The starting design is an 86-residue minibinder that rests two of its helices against a largely helical target, a DUF416 family protein from Rhizobium.

Target sequence: MMERFNEKQLLSDLAPLSQRDCSFLAIASAARQKSSFCWYHEVTGSGRPEFFSECIESLWGATEEDRAPPDWEELFEQSMKMMPADDRPWAIVDALAEDALASLCYSIRAKIAPSVQEVAWALRRAYEAADQVAIYLLRRDSREPSEEEILMHPVVQRELSRQRRDRSLALKSEFLEIISASSKEELIQRNERPVIAAVNAT

Starting design: MSDEIRDVALFLVDKYSSDELTDLFREFRRRLVRGDDDDDDDDIDPDAAAQFRRLQRLMSRSGVAGNPSQFFFFFYELISKAFRQR

Predicted starting complex, target first:
């Protein structure tokens, strides 16, 4: 069965969840994209992978009552400042880093002013990152892939399936499983970098 | 928010549906990552692409976006506000 990203349906599916529970979905989407931001840093020297990790840890740890909350406004501003420069042609690493940072920024902004719309935007960016990888892998011999080919690509269907799974887990209050899955998914994406990089070897 | 930014956003939501703008914006972003030798700028909808570039410049110039790529982060929020205002 072919999944699609449908923001209206997603907002409807999120309605039964509290704002806190929805935030786990956004954080997971950002966390699994960490490898893309690390790759961007390795290639360009820009960005701060440790900062990205610290933001994710802070977002996961927001439920600890005996800790002062971080300054979410400051974390948001620092994350926005790391967006890739556009004063040079983008490679795939720039686009994926922008998606990863966007999902992180929406997750942080959801702590500042909670809204299911922020969660939906974070998830949209994770979907768009998978879409970009699919396009990049499908573009051979200068042929542009069709929308249907992109949607059916395993990388895209995997991301959509992860989002559906995370929603099911949240409805069951299985939040530790959401966190654990995001770490495994980040590792899978890290292991895929050599294949993607081989396409870009010129 | 600059009156010019608001006017461009209102023009876009008057001309296109939310689904159309989402698709056009996704295509605009895709073209940044082509990997080809460039100068072939055949946009599917050149009017939409021109307005996206105009918004990008306006938001950078006014300080709303610290660099032009931050435009991609704010786009959906800007369009959502414009749909409510029309």
């Amino acid at each position: 069965m072919m999944e699609r990203f449908n923001e209206k349906q997603l907002l409807s599916d999120l309605a039964p969840l509290s704002q806190r529970d929805c935030s786990f979905l956004a954080i997971a989407s950002a966390a699994r994209q960490k490898s893309s931001f690390c790759w961007y840093h390795e290639v360009t020297g820009s960005g701060r992978p440790e900062f990205f990790s610290e933001c994710i840890e802070s977002l996961w740890g927001a439920t600890e009552e005996d800790r002062a909350p971080p300054d979410w406004e400051e974390l948001f501003e620092q994350s926005m400042k790391m967006m890739p420069a556009d004063d040079r042609p983008w490679a795939i690493v720039d686009a994926l880093a922008e998606d990863a940072l966007a999902s992180l920024c929406y997750s942080i902004r959801a702590k500042i002013a909670p809204s299911v719309q922020e969660v939906a935007w974070a998830l949209r960016r994770a979907y768009e990152a998978a879409d970009q990888v699919a396009i990049y892998l499908l573009r051979r011999d200068s042929r542009e892939p069709s929308e249907e080919e992109i949607l059916m690509h395993p990388v895209v269907q995997r991301e959509l399936s992860r989002q559906r799974r995370d929603r099911s887990l949240a409805l069951k209050s299985e939040f530790l499983e959401i966190i654990s899955a995001s770490s495994k998914e980040e590792l899978i994406q890290r292991n895929e970098r050599p294949v993607i990089a081989a396409v870009n070897a010129t | 928010m600059s009156d010019e930014i608001r006017d461009v956003a209102l023009f876009l939501v008057d001309k296109y549906s939310s689904d159309e703008l989402t698709d056009l914006f996704r295509e605009f972003r895709r073209r940044l990552v082509r990997g080809d030798d460039d100068d072939d700028d055949d946009d599917i909808d050149p009017d939409a692409a021109a307005q996206f570039r105009r918004l990008q410049r306006l938001m950078s110039r006014s300080g709303v976006a610290g660099n032009p790529s931050q435009f991609f982060f704010f786009f959906y929020e800007l369009i959502s506000k414009a749909f409510r205002q029309r």

Binder helix 2 lays arginines across an acidic stretch of the target, while helix 4 presents aromatic side chains to a more hydrophobic patch. All structures and binding effects described here come from computation, not from laboratory measurement.

## Mutant 1: R30H/L32R/F74Y

In the binder, Arg30 forms salt bridges with target Asp131 and Glu147 and touches Ile135, Leu32 lies on target Trp90, and Phe74 on target Met80. There is reason to expect that R30H/L32R/F74Y makes binding stronger, and this mutant becomes the running best.

His30 keeps only the Ile135 contact, and Tyr74 stays on Met80. Arg32 still lies on Trp90 but adds salt bridges to target Asp86 and Glu98, while binder Ser69 gains a hydrogen bond to Glu98. Arginine plausibly suits an aromatic ring flanked by acids, though no substitution is tested alone.

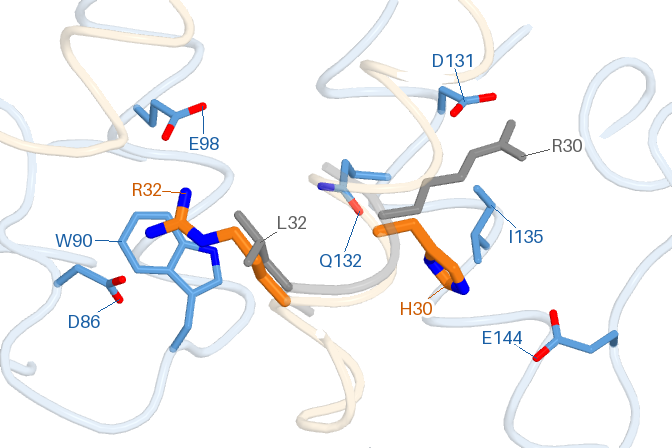
R30H and L32R near target Asp86, Trp90, Glu98, Asp131 and Ile135, with old side chains gray, new ones orange and target residues blue. Throughout, dashed lines are the polar contacts of just the one model drawn; only those that persist from model to model count as bonds in the text.

## Mutant 2: R32H/F73V/Y76I

Binder Arg32 holds its new salt bridges, and Phe73 sits among target Phe76, Met80, Met83, Ala102, Cys105, Tyr106 and Arg109. Binder Tyr76 touches target Trp121 and Arg124 and hydrogen-bonds to Glu128. If the binder undergoes R32H/F73V/Y76I, its complex is predicted to form far less readily.

No reliable pose emerges. Valine probably underfills the pocket, but the other changes may contribute.

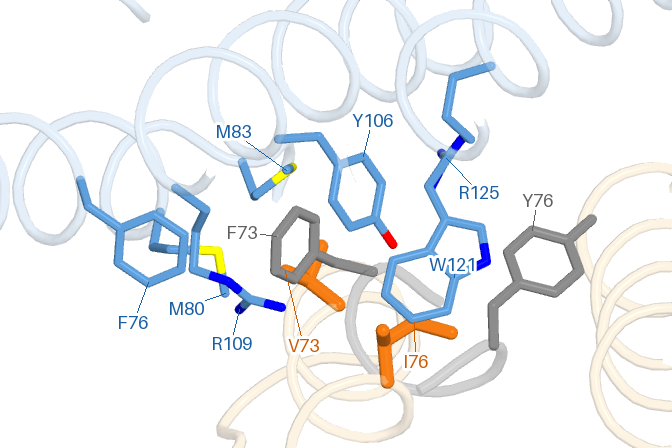
F73V and Y76I with target Phe76, Met80, Tyr106 and Trp121.

## Mutant 3: F25W/R29I

Binder Phe25 touches target Glu128. Binder Arg29 pairs with target Glu98, Asp99 and Glu128 and hydrogen-bonds to the Ala95 backbone, close to the like-charged Arg125. Predicted binding after F25W/R29I is far worse than that of the running best.

Neither new side chain holds a lasting contact. A likely cost is the loss of a positive charge among three carboxylates.

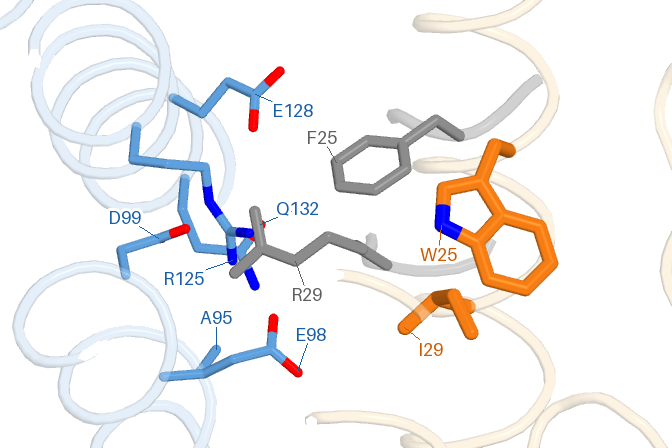
R29I and F25W with target Glu98, Asp99 and Glu128.

## Mutant 4: H30W/F73V

Binder His30 leans on target Ile135, and Phe73 occupies its pocket. Under H30W/F73V, the interface is expected to become much weaker.

The binder cannot be placed with confidence. Valine at 73 is again suspect, although the bulky tryptophan may also interfere.

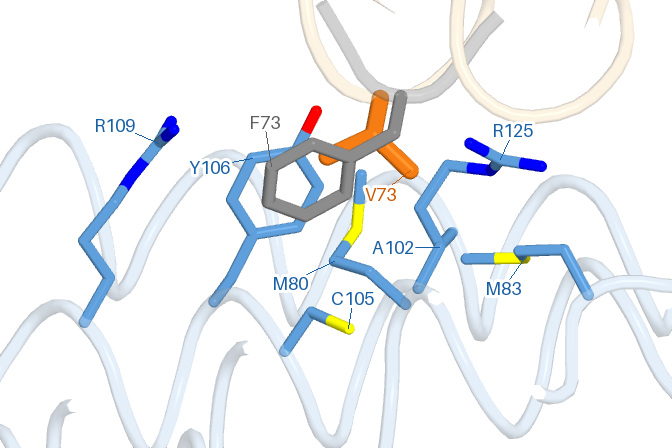
F73V with target Met80, Met83, Ala102 and Tyr106.

## Mutant 5: F72L/Y76L

Binder Phe72 touches target Glu98, while Tyr76 meets target Trp121, Arg124 and Glu128. There is reason to expect that F72L/Y76L leaves binding about as strong, and the running best stands.

Leu72 only grazes the target, and Leu76 keeps Trp121 but loses the hydrogen bond. Neither ring appears essential.

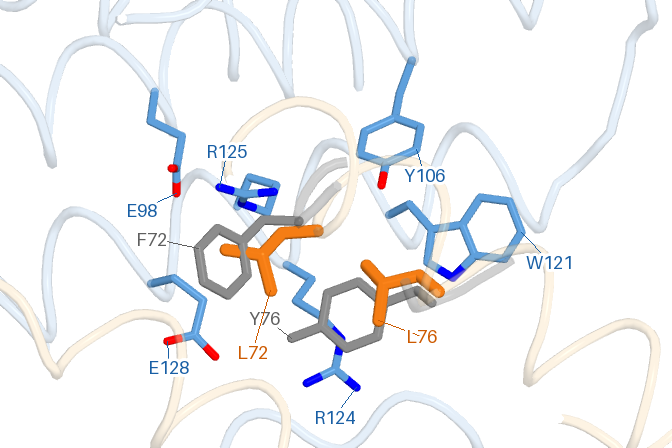
Y76L and F72L with target Glu98, Trp121, Arg124 and Glu128.

## Mutant 6: F73S/E77W/S80L

Beside the pocket-bound Phe73, binder Glu77 pairs with target Arg109 and touches Trp121, which binder Ser80 just brushes. With F73S/E77W/S80L, the complex is predicted to form much less readily.

No dependable pose is found. A small polar serine in a hydrophobic pocket and a forfeited salt bridge could both be responsible.

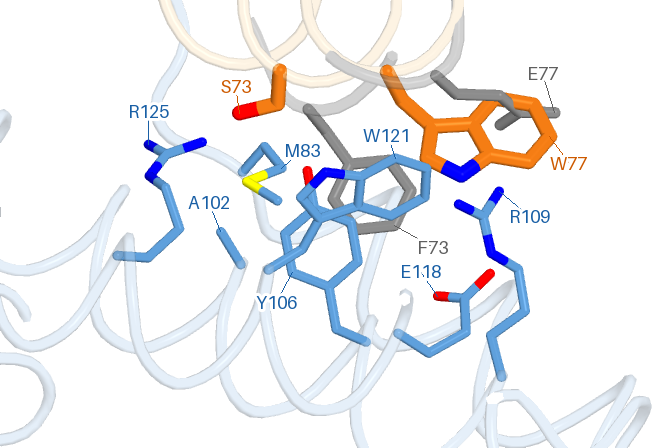
F73S and E77W, overlaid on the running best's pose, with target Tyr106, Arg109 and Trp121.

## Mutant 7: R29I/Y74V

Binder Arg29 faces the acidic cluster, and Tyr74 rests on target Met80. Modelled binding after R29I/Y74V falls far below that of the running best.

The pose is uncertain. R29I is shared with mutant 3, which casts suspicion on the missing charge.

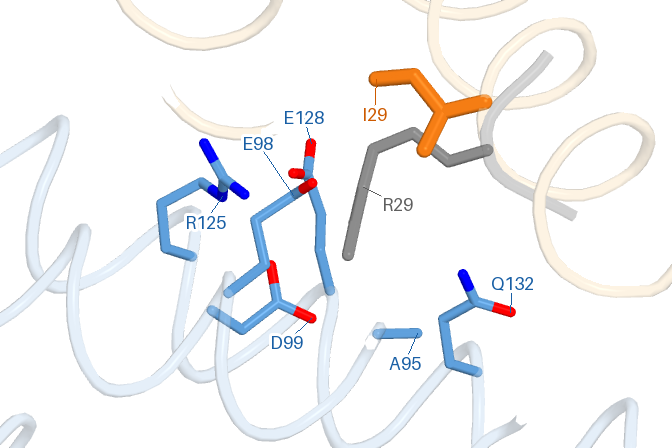
R29I, overlaid on the running best's pose, with target Glu98, Asp99 and Glu128.

## Mutant 8: R29H/F73W

Binder Arg29 engages the three target acids, and Phe73 the pocket. Under R29H/F73W, the interface is predicted to weaken greatly.

No convincing complex results. Histidine is shorter than arginine and mostly neutral, and tryptophan may overfill the pocket, but their effects cannot be separated.

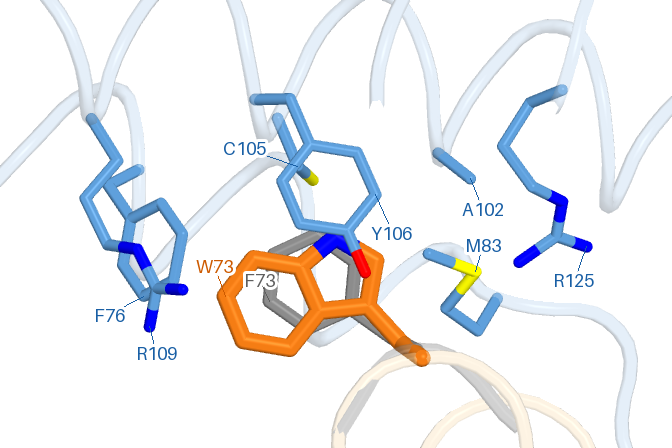
F73W with target Phe76, Met83, Cys105 and Tyr106.

## Mutant 9: R29A/F72L

Binder Arg29 and Phe72 both contact target Glu98, the arginine also reaching Asp99 and Glu128. There is reason to expect that R29A/F72L makes binding weaker.

Ala29 merely brushes target Gln132, and Leu72 makes little contact. Since mutant 5 tolerates F72L, the lost salt bridges are the likelier cause. The contacts do not explain why this setback is milder than the earlier ones involving position 29.

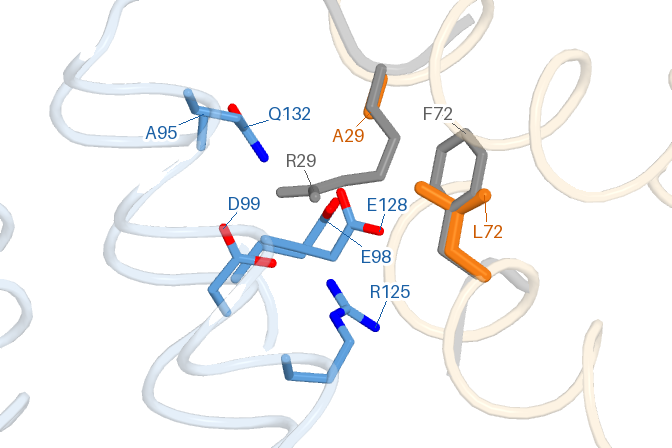
R29A and F72L with target Glu98, Asp99, Glu128 and Gln132.

## Mutant 10: R29V/N67R

Binder Arg29 sits among the acids, and loop residue Asn67 hydrogen-bonds to the backbone of target Met83 in the starting model. If the binder undergoes R29V/N67R, its complex is expected to form far less readily.

Val29 scarcely reaches target Gln132, and Arg67 bonds to the backbone of target Lys81. Binder Arg32 and Ser69 also lose their bonds to Glu98, suggesting a wider disturbance around that acid.

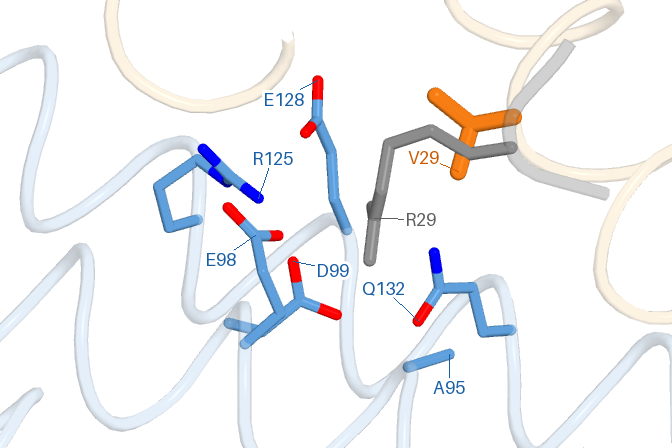
R29V with target Glu98, Asp99, Glu128 and Gln132.

## Mutant 11: H30F/F73A

Binder His30 touches target Ile135, and Phe73 fills the pocket. Computed binding after H30F/F73A is much worse than that of the running best.

The model settles on no trustworthy pose. Alanine would leave the pocket nearly empty, though Phe30 may share the blame.

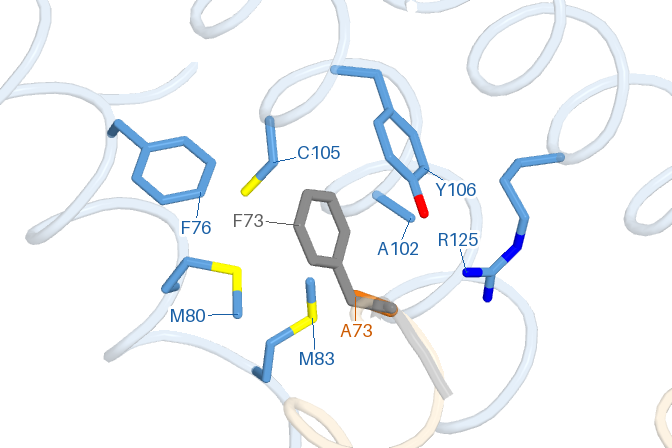
F73A with target Phe76, Met80, Met83 and Tyr106.

## Mutant 12: V33I/F73V

Binder Val33 nestles against target Ile92 and Tyr136, and Phe73 lies in its pocket. Under V33I/F73V, the predicted interface becomes far weaker.

Placement is again unreliable. With V33I adding just one carbon, the missing ring is the more plausible cause.

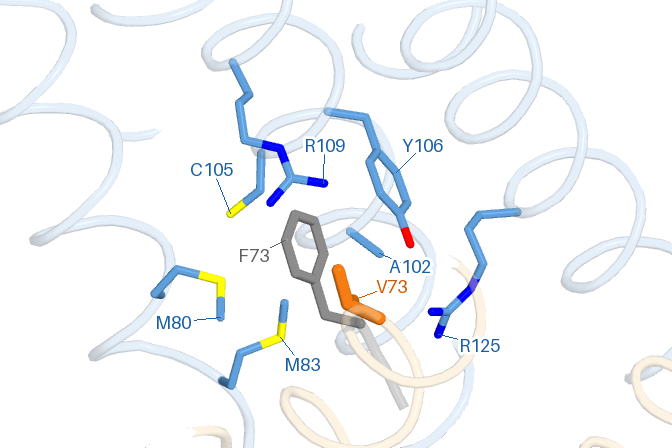
F73V, overlaid on the running best's pose, with target Met80, Met83 and Tyr106.

## Mutant 13: R29P/F72Y/E77R

Binder Arg29 pairs with the acids, Phe72 touches target Glu98, and Glu77 pairs with target Arg109. There is reason to expect that R29P/F72Y/E77R makes binding much weaker.

No firm pose appears. Proline removes a charge and may distort helix 2, while Arg77 would face a like charge.

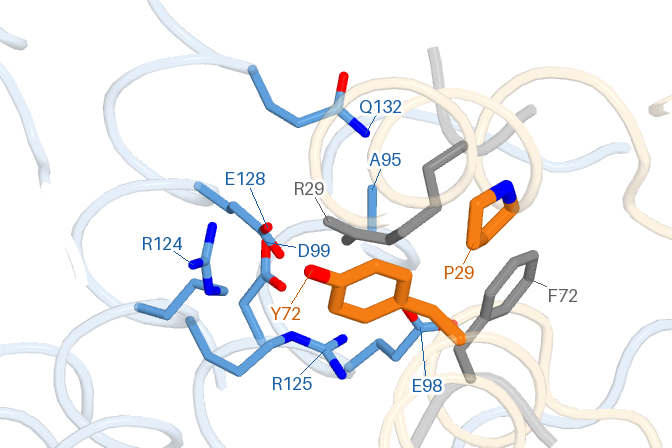
R29P and F72Y, overlaid on the running best's pose, with target Glu98, Asp99 and Glu128.

## Mutant 14: F25Y/R32T/E77L

Binder Phe25 touches target Glu128, Arg32 contacts target Asp86, Trp90 and Glu98, and Glu77 meets target Arg109 and Trp121. With F25Y/R32T/E77L, the complex is predicted to form much less readily.

The binder's position is unresolved, perhaps because both helices give up salt bridges at once.

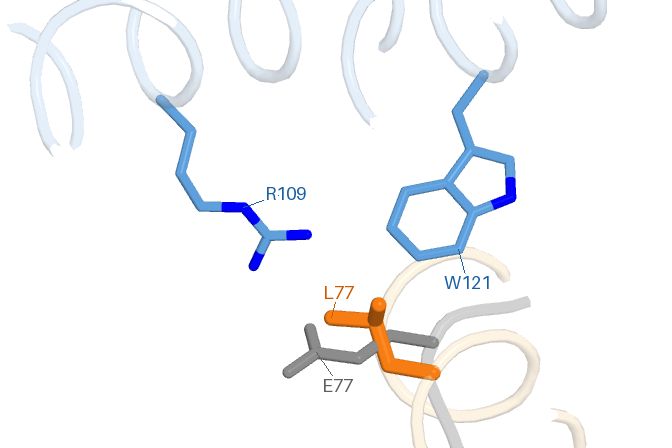
E77L, overlaid on the running best's pose, with target Arg109 and Trp121.

## Mutant 15: R29K/F75Y

Binder Arg29 bonds to target Ala95, Glu98, Asp99 and Glu128, whereas Phe75 has no consistent target contact. Predicted binding after R29K/F75Y is better than that of the running best, which this mutant replaces.

Lys29 keeps the salt bridges to Asp99 and Glu128, Tyr75 stays clear of the target, and binder Asp38 gains a salt bridge to target Arg139. Retaining the charge probably explains why lysine is tolerated, but the contacts do not show which substitution brings the gain.

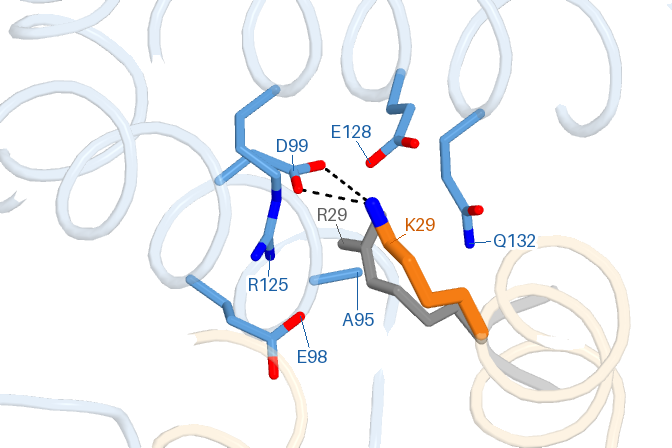
R29K with target Glu98, Asp99, Arg125 and Glu128.

## What the target asks of a binder

The best design overall carries R29K/R30H/L32R/F74Y/F75Y. Its interface is modelled with confidence, and it is predicted to bind far better than the starting design.

Final design: MSDEIRDVALFLVDKYSSDELTDLFREFKHRRVRGDDDDDDDDIDPDAAAQFRRLQRLMSRSGVAGNPSQFFFYYYELISKAFRQR

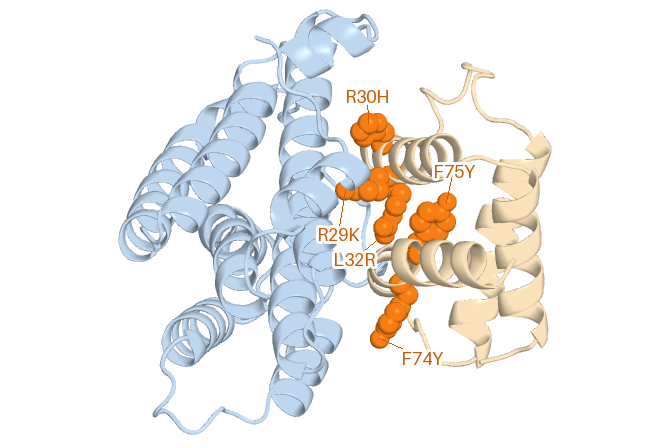
The final complex, with the target pale blue, the binder pale orange and the substituted side chains as orange spheres.

The predictions favor two anchors on the binder: phenylalanine at 73, in the pocket lined by target Phe76, Met80, Met83 and Tyr106, and a long cationic side chain at 29, facing target Asp99 and Glu128. Every replacement of Phe73, and every replacement of Arg29 except lysine, accompanies weaker predicted binding, though always alongside other substitutions.

More tentatively, they favor binder Arg32 against target Trp90 and Glu98, and binder Glu77 opposite target Arg109. The binder's aromatic rings at 72 and 76 can give way to leucine. The changes to avoid are shrinking or enlarging the side chain at 73, neutralizing position 29, and stripping away the surrounding charge pairs.